Biochemist: The target is the F subunit of a vacuolar H+-transporting two-sector ATPase from Entomospira.
Target sequence: MQYYVIGGEDVVLGFHMAGVAGSAVHDEEEVKESFREALSRSDVSVILIEESMADLIRDDVDNYIFSHEFPLICEIPGTQGRDQSRPSLRDLAVRAMGVKI
Starting binder, a minibinder: MSMADDIKKLLKAYEKAEKDGNIDDAREEVDKAAEEYKDDSDEAAKALKKLKRFVNTAGDNKELFLIFFENGFRDFILAYLKQ

The predicted pose of the binder on its target:
């Protein structure tokens, strides 16, 4: 089982120091290429992708998540922390409980 | 048990694990929820099975567990809300 990280240089460096392979990416084209490469690797069980990079290819990521079981795709915060435009986990859970109650 | 009840239990389990670092109880709650819907094929049930795979993949790494739990649980909630 191996991980593959896609993100900015600081994120990738941090994971590389922990022995996790990955690609530093800077724009939508590079993110798409890195995503395709990660998907082509048979030894990758989990793709770790920085939230801002996943947003550049959102349709590709979401289509893959809902049509495939492997590899797992995990969106991680960048070095500046979680994207504040995303609702918190608690906010989403409260909405789900409130809407159905 | 409804999926809304499962969401409530999973949120409590996540927040407790985040506070005290005990991820075993949280993994057990995920396992129970996934087993409840093991034969279902709707999007929320699929996302719940993925959440189980996420937390099992994290193993005993507490920090990785919390990141993976959050990601899988977010996907589960979003799938539930779309139904």
């Amino acid at each position: 089982m191996q991980y593959y990280v896609i993100g900015g240089e600081d994120v990738v460096l941090g994971f590389h120091m922990a022995g996790v392979a990955g690609s530093a990416v800077h724009d939508e084209e590079e993110v798409k290429e890195s995503f395709r490469e990660a998907l082509s690797r048979s030894d990758v069980s989990v793709i770790l992708i920085e939230e801002s990079m996943a947003d550049l290819i959102r349709d590709d990521v979401d289509n893959y998540i809902f049509s495939h079981e492997f590899p797992l795709i995990c969106e991680i915060p960048g070095t500046q922390g979680r994207d504040q435009s995303r609702p918190s986990l608690r906010d989403l859970a409260v909405r789900a409980m409130g809407v159905k109650i | 048990m409804s999926m809304a009840d499962d969401i409530k239990k999973l949120l409590k389990a996540y927040e407790k694990a985040e506070k005290d670092g005990n991820i075993d109880d949280a993994r057990e709650e995920v396992d129970k929820a996934a087993e409840e819907y093991k034969d279902d094929s709707d999007e929320a049930a699929k996302a719940l099975k993925k959440l189980k795979r996420f937390v099992n993949t994290a193993g005993d790494n507490k920090e990785l567990f919390l990141i993976f739990f959050e990601n899988g649980f977010r996907d589960f909630i979003l799938a539930y809300l779309k139904q």
Structures and outcomes alike are computed here: each outcome is a predicted change in binding, not one observed in an experiment. With the starting design as the reference, take the first step: L to K at position 11, E to R at 43, N to D at 71 and L to Q at 78. Would that set be considered affinity-maturing?

Structural biologist: No, it is predicted to erode affinity. In the reference, the binder's L11, on helix 1, lies against the target's R90 and A93. On helix 4, L78 covers L92, while N71 rests on C74 and E75 and its side chain hydrogen-bonds to the backbone of E75. E43, on helix 3, only grazes F66. The variant has no reliably modelled pose, so its new contacts are unknown. One plausible problem is charge: K11 would face R90, and D71 would face E75. The four substitutions can't be separated.

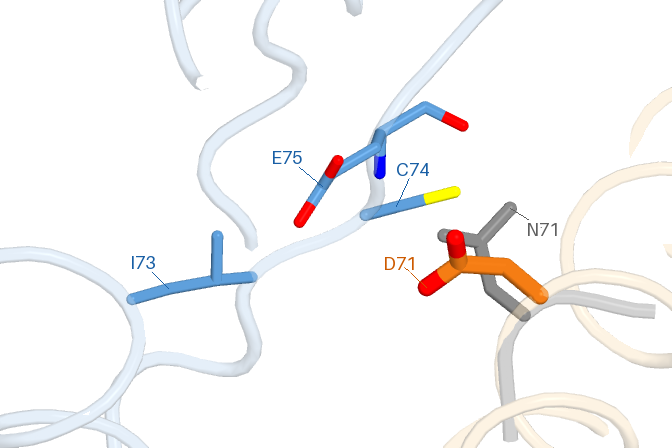
Close-up of N to D at position 71 with target residues I73, C74 and E75; the old side chain is gray, the new one orange and the target blue. In every panel, a dashed line is a polar contact in that particular model; the text goes by what most predictions agree on, which may be fewer bonds.

Biochemist: Next step, same reference: L to F at position 11, E to D at 15, Y to K at 80 and Q to A at 83. Better, worse or the same?

Structural biologist: Worse, by prediction. E15, on helix 1, forms a salt bridge with the target's R90, right beside L11's contacts. Y80, late in helix 4, packs against A96 and K100, and Q83 in the tail just brushes K100. Again the model doesn't settle on a trustworthy pose. Putting K80 near K100 would set two positive charges close together, which may contribute, but the blame can't be assigned among the four.

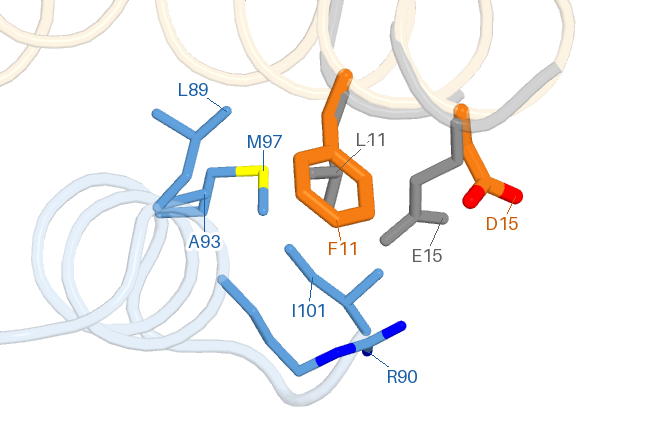
Close-up of L to F at position 11 and E to D at position 15, with target residues L89, R90, A93, M97 and I101.

Biochemist: Now helix 3: K to M at position 50 with R to Y at 53. Is that neutral as far as binding goes?

Structural biologist: No, it's predicted to be detrimental. K50 reaches the target's 65–69 stretch: its side chain hydrogen-bonds to the backbone of I65 and H68 and lies along E69. R53 packs on F70 and L72. The variant's own interface can't be read with confidence. Methionine has no group to replace lysine's hydrogen bonds or its charge near E69, a likely part of the loss, though R53 changed too.

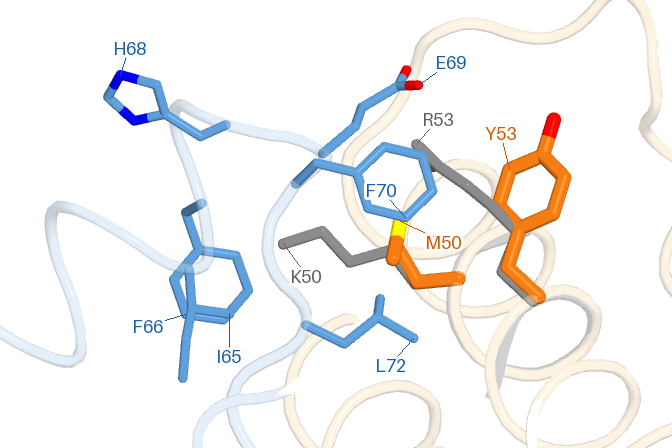
Close-up of K to M at position 50 and R to Y at position 53, laid onto the earlier design's pose, with target residues I65, F66, H68, E69, F70 and L72.

Biochemist: A single substitution next: I to L at position 67, on helix 4. Is it true that this would leave binding unaffected?

Structural biologist: No, predicted binding would rise. I67 merely skims the target's C74 and I76, on a strand, whereas L67 packs properly on C74. The side chains are equal in size but branch differently, so shape is the probable reason. The binder's R74 also no longer sits close to the target's R82, easing a like-charge approach. As the only edit, I67L earns the credit, and it is carried into the new reference.

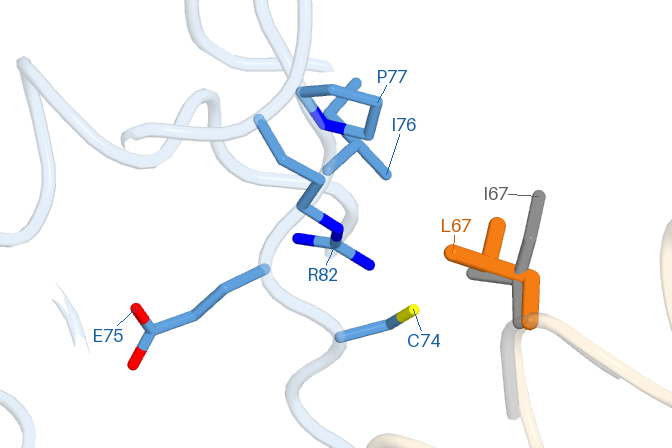
Close-up of I to L at position 67 with target residues C74, E75, I76, P77 and R82.

Biochemist: On that reference, two glutamines on helix 3: E to Q at position 43 and A to Q at 47. Would they be considered affinity-maturing?

Structural biologist: Yes, and the predicted gain is large. E43 had only grazed the target's F66, and A47 had no steady contact. Now Q43's side chain hydrogen-bonds to the backbone of F66, Q47's does the same to I65, and both pack on F66. Glutamine can offer a polar amide as well as some bulk, which seems to suit this helix end. The two arrived together, so they share the credit. Both are kept.

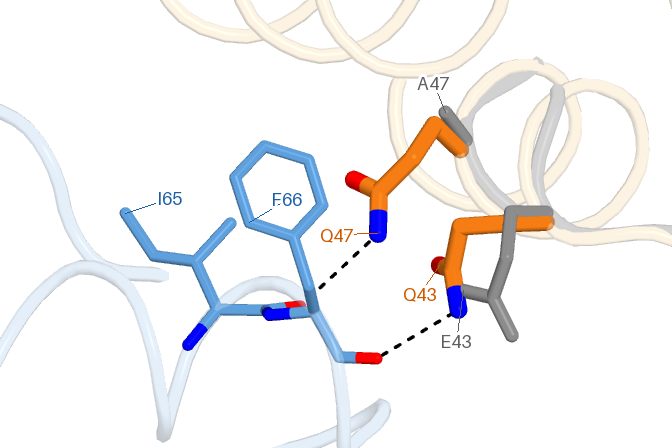
Close-up of E to Q at position 43 and A to Q at position 47, with target residues I65 and F66.

Biochemist: Still on helix 3, R to K at position 53 and T to A at 57. Better, worse or the same as the reference?

Structural biologist: Worse, according to the prediction. In this reference R53 has a salt bridge with the target's E69 and packs on F70 and L72. K53 keeps the salt bridge and F70 but loses L72. At 57, both threonine and alanine pack on M1. The shorter reach over L72 may explain the drop, but the pair was not split.

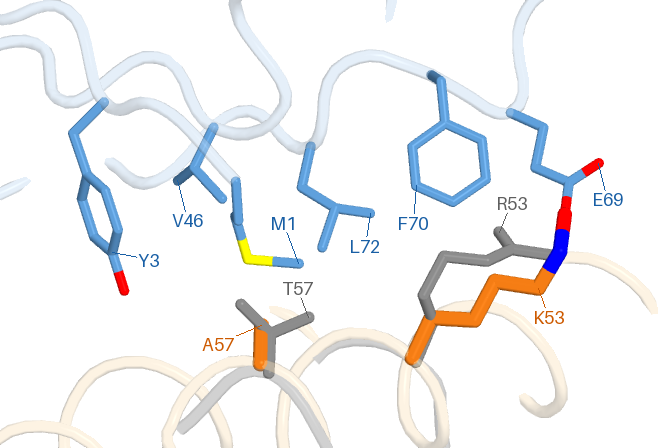
Close-up of R to K at position 53 and T to A at position 57, with target residues M1, Y3, V46, E69, F70 and L72.

Biochemist: Then Q to Y at position 47 with R to L at 53. A neutral change?

Structural biologist: No, strongly detrimental in the prediction. Oddly, Y47 looks well engaged: it hydrogen-bonds to the backbone of the target's I65 and F66 and packs on both. L53, however, keeps only F70, giving up L72 and the salt bridge with E69. Losing that charge pair is the likelier cause, though tyrosine's bulk can't be cleared.

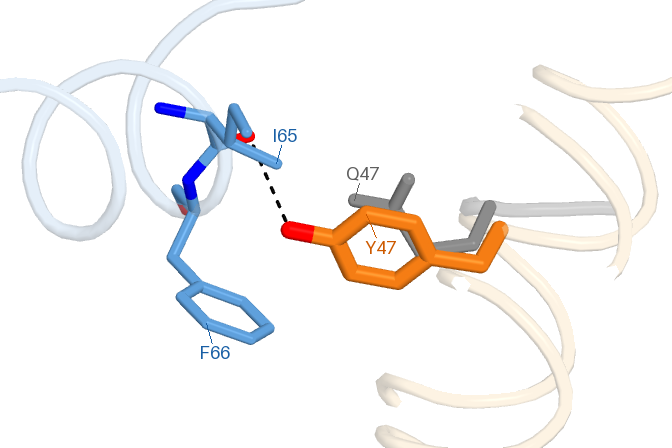
Close-up of Q to Y at position 47 with target residues I65 and F66.

Biochemist: A broader step: Q to W at position 43, T to W at 57, Y to A at 80 and K to Q at 82. Would binding be unaffected?

Structural biologist: No, predicted binding would drop a long way. The reference has Q43 bonded to F66's backbone, T57 against M1, Y80 on A96 and K100, and K82 brushing F66. No dependable pose emerges for the variant. Two bulky tryptophans replacing modest side chains on helix 3 could well be hard to fit, but that is a guess, with four changes at once.

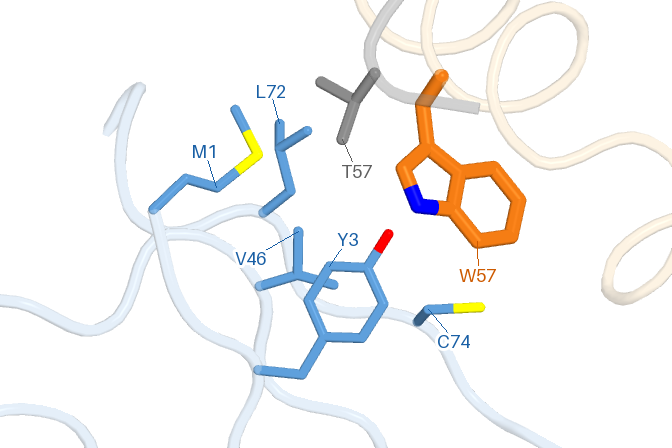
Close-up of T to W at position 57, laid onto the earlier design's pose, with target residues M1, Y3, V46, L72 and C74.

Biochemist: Over to helix 4: E to K at position 70 and N to V at 71. Affinity-maturing?

Structural biologist: No, it is predicted to erode affinity badly. E70 has a salt bridge with the target's R82 and packs on L89; K70 instead puts a positive charge near R82. V71 still packs on C74 but can't make N71's side-chain hydrogen bond to the backbone of E75. Both losses fit the result, and their shares are unknown.

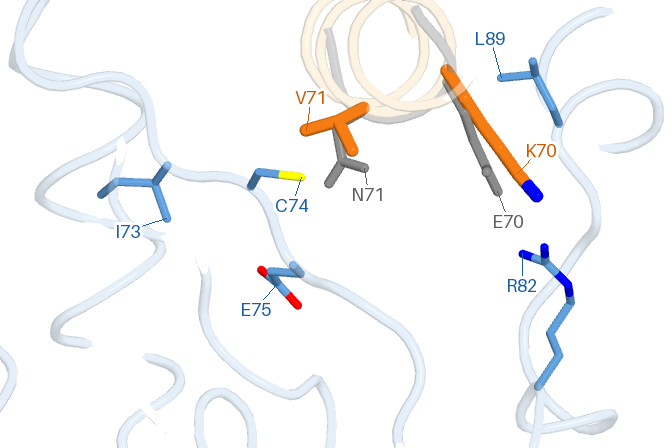
Close-up of E to K at position 70 and N to V at position 71, with target residues I73, C74, E75, R82 and L89.

Biochemist: What about I to P at position 7, on helix 1, with A to G at 79, on helix 4? Better, worse or the same?

Structural biologist: Worse, in the prediction. I7 packs on the target's A93, P7 on A96 instead, and residue 79 grazes F66 either way. Some contacts appear elsewhere, such as L11 on L89, while R53 loses F70. The contact tally doesn't explain the drop. Proline and glycine both tend to destabilize helices, which is the better suspect.

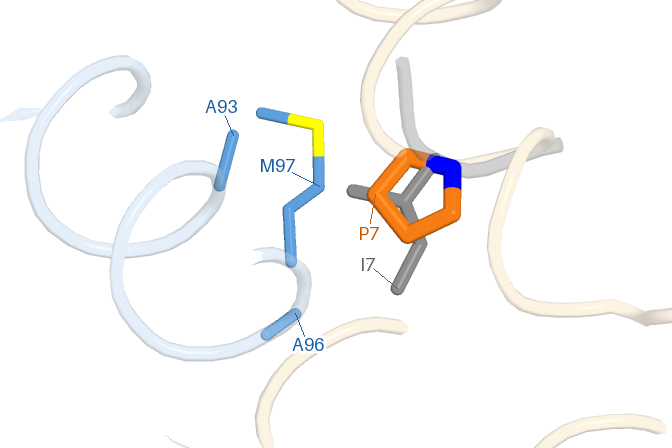
Close-up of I to P at position 7 with target residues A93, A96 and M97.

Biochemist: Position 7 again, I to M, now with E to D at 70. Neutral?

Structural biologist: No, heavily detrimental by prediction. M7 gives up A93 and just touches A96. D70 loses the salt bridge with R82 and hardly meets L89. Aspartate keeps the charge but is shorter, so it may not reach in this setting. Which substitution costs more is unresolved.

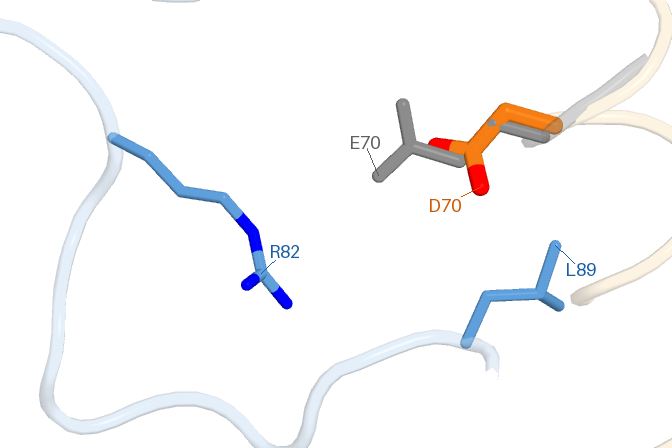
Close-up of E to D at position 70 with target residues R82 and L89.

Biochemist: Next, L back to I at position 67, plus F to I at 73. Does binding stay unaffected?

Structural biologist: No, predicted binding would drop. I67 returns to skimming C74 and I76, which agrees with the earlier single substitution. I73 still packs on the target's L89, as F73 does, though without the aromatic ring. The reversal at 67 probably matters, but 73 may contribute.

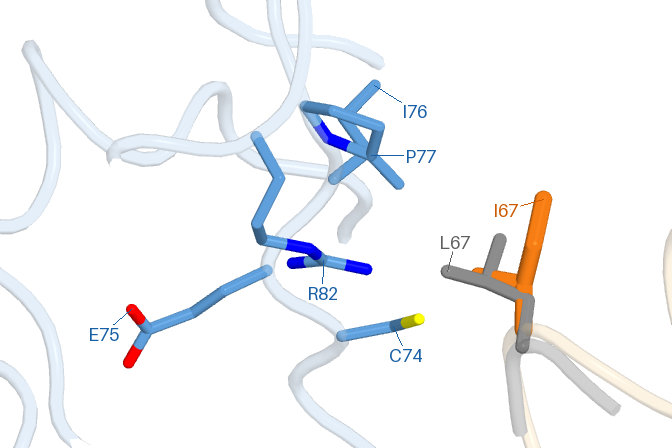
Close-up of L to I at position 67 with target residues C74, E75, I76, P77 and R82.

Biochemist: And L to A at position 67, with I to L at 77? Would that mature affinity?

Structural biologist: No, it is expected to erode it severely. L67 packs on C74, and I77, further along helix 4, on L92 and A93. The variant's pose is too uncertain to read. Alanine is much smaller than leucine, so lost packing at 67 is a reasonable inference, with the change at 77 unresolved.

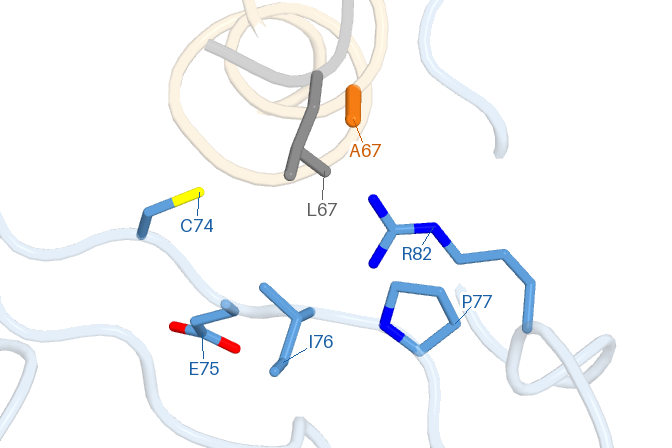
Close-up of L to A at position 67, laid onto the earlier design's pose, with target residues C74, E75, I76, P77 and R82.

Biochemist: E to M at position 70 and Y to E at 80: better, worse or the same?

Structural biologist: Worse, as predicted. M70 packs on R82 but has no charge for a salt bridge, and it leaves L89. E80 keeps K100 and loses A96. The missing charge at 70 is the simplest explanation, not a proven one.

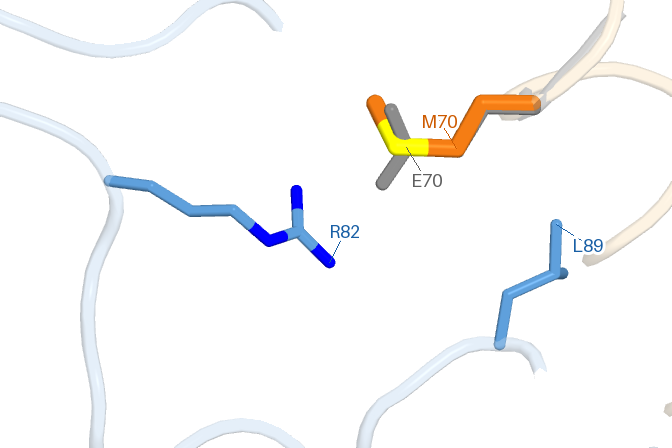
Close-up of E to M at position 70 with target residues R82 and L89.

Biochemist: Now A to E at position 4, on helix 1, and F to W at 68, on helix 4. Neutral?

Structural biologist: No, strongly detrimental in the prediction, despite a local gain. E4's side chain hydrogen-bonds to the backbone of the target's K100, where A4 had only grazed M97. But W68 keeps Y3, V46 and C74 and loses L48. Elsewhere, K50 loses its bond to H68 and R53 its packing on L72. The larger tryptophan may fit this strand surface poorly.

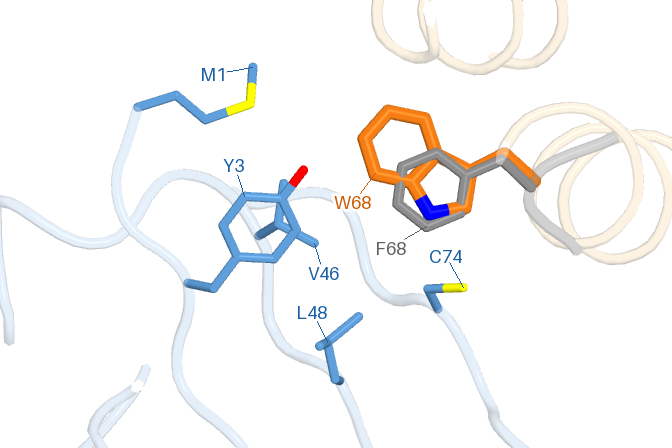
Close-up of F to W at position 68 with target residues M1, Y3, V46, L48 and C74.

Biochemist: Four together: K to R at position 46, E to D at 70, D to N at 75 and Y to V at 80. Would binding be unaffected?

Structural biologist: No, predicted binding would rise. R46, on helix 3, gains a salt bridge with E69, where K46 had no steady contact. D70 now pairs with R86 instead of R82 and still packs on L89. N75 adds F66 to I65, while V80 barely reaches A96. The added charge pairing is a sensible reason, but no single substitution can claim the gain. All four enter the reference.

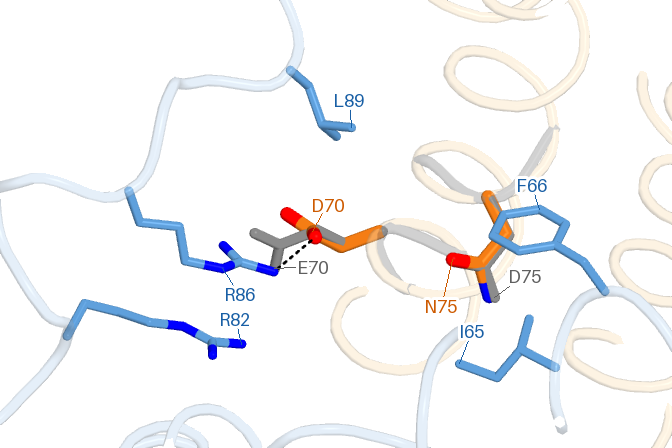
Close-up of E to D at position 70 and D to N at position 75, with target residues I65, F66, R82, R86 and L89.

Biochemist: On that reference, F to Q at position 54 and E to L at 63. Affinity-maturing?

Structural biologist: No, a large predicted erosion. Q54 still packs on the target's L72, but it is polar where F54 is aromatic and greasy, a likely handicap. Residue 63 has no steady contact before or after. L11 also loses L89, and D70 its salt bridge with R86.

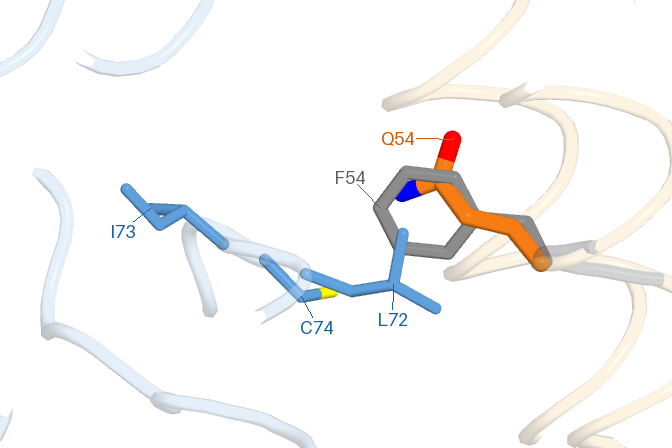
Close-up of F to Q at position 54 with target residues L72, I73 and C74.

Biochemist: So which design stands as the overall best?

Structural biologist: The reference carrying I67L, E43Q, A47Q, K46R, E70D, D75N and Y80V, predicted to bind far better than the start.
Final sequence: MSMADDIKKLLKAYEKAEKDGNIDDAREEVDKAAEEYKDDSDQAARQLKKLKRFVNTAGDNKELFLLFFDNGFRNFILAVLKQ

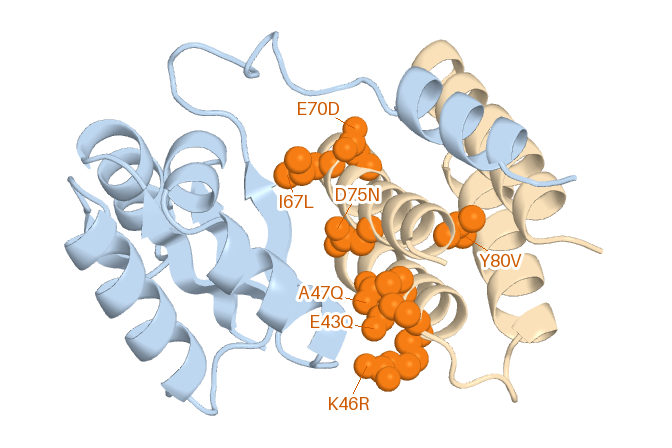
The whole final complex, target pale blue and binder pale orange, with the side chains that differ from the start as orange spheres.

Biochemist: What does this target want from a binder?

Structural biologist: The predictions favor a greasy core with polar and charged contacts around it. Leucine at 67 is the best-supported choice, set against C74. Phenylalanines at 54 and 68 cover L72 and the strand surface around Y3, L48 and C74, and I7 and L11 serve the helix at R90 to M97. On helix 3, glutamines at 43 and 47 suit the backbone at I65 and F66, K50 bonds nearby, and arginines at 46 and 53 answer E69. On helix 4, N71 bonds to E75's backbone, and 70 wants an acid near R82 and R86, though aspartate fared well in one set and badly in another.

What to avoid: positive charge at 70, helix breakers at 7, and trimming or reshaping L67. Swaps at 53 all fared worse, but always alongside other changes. Position 80 stays open: lysine, alanine and glutamate sat in losing sets, valine in a winning one.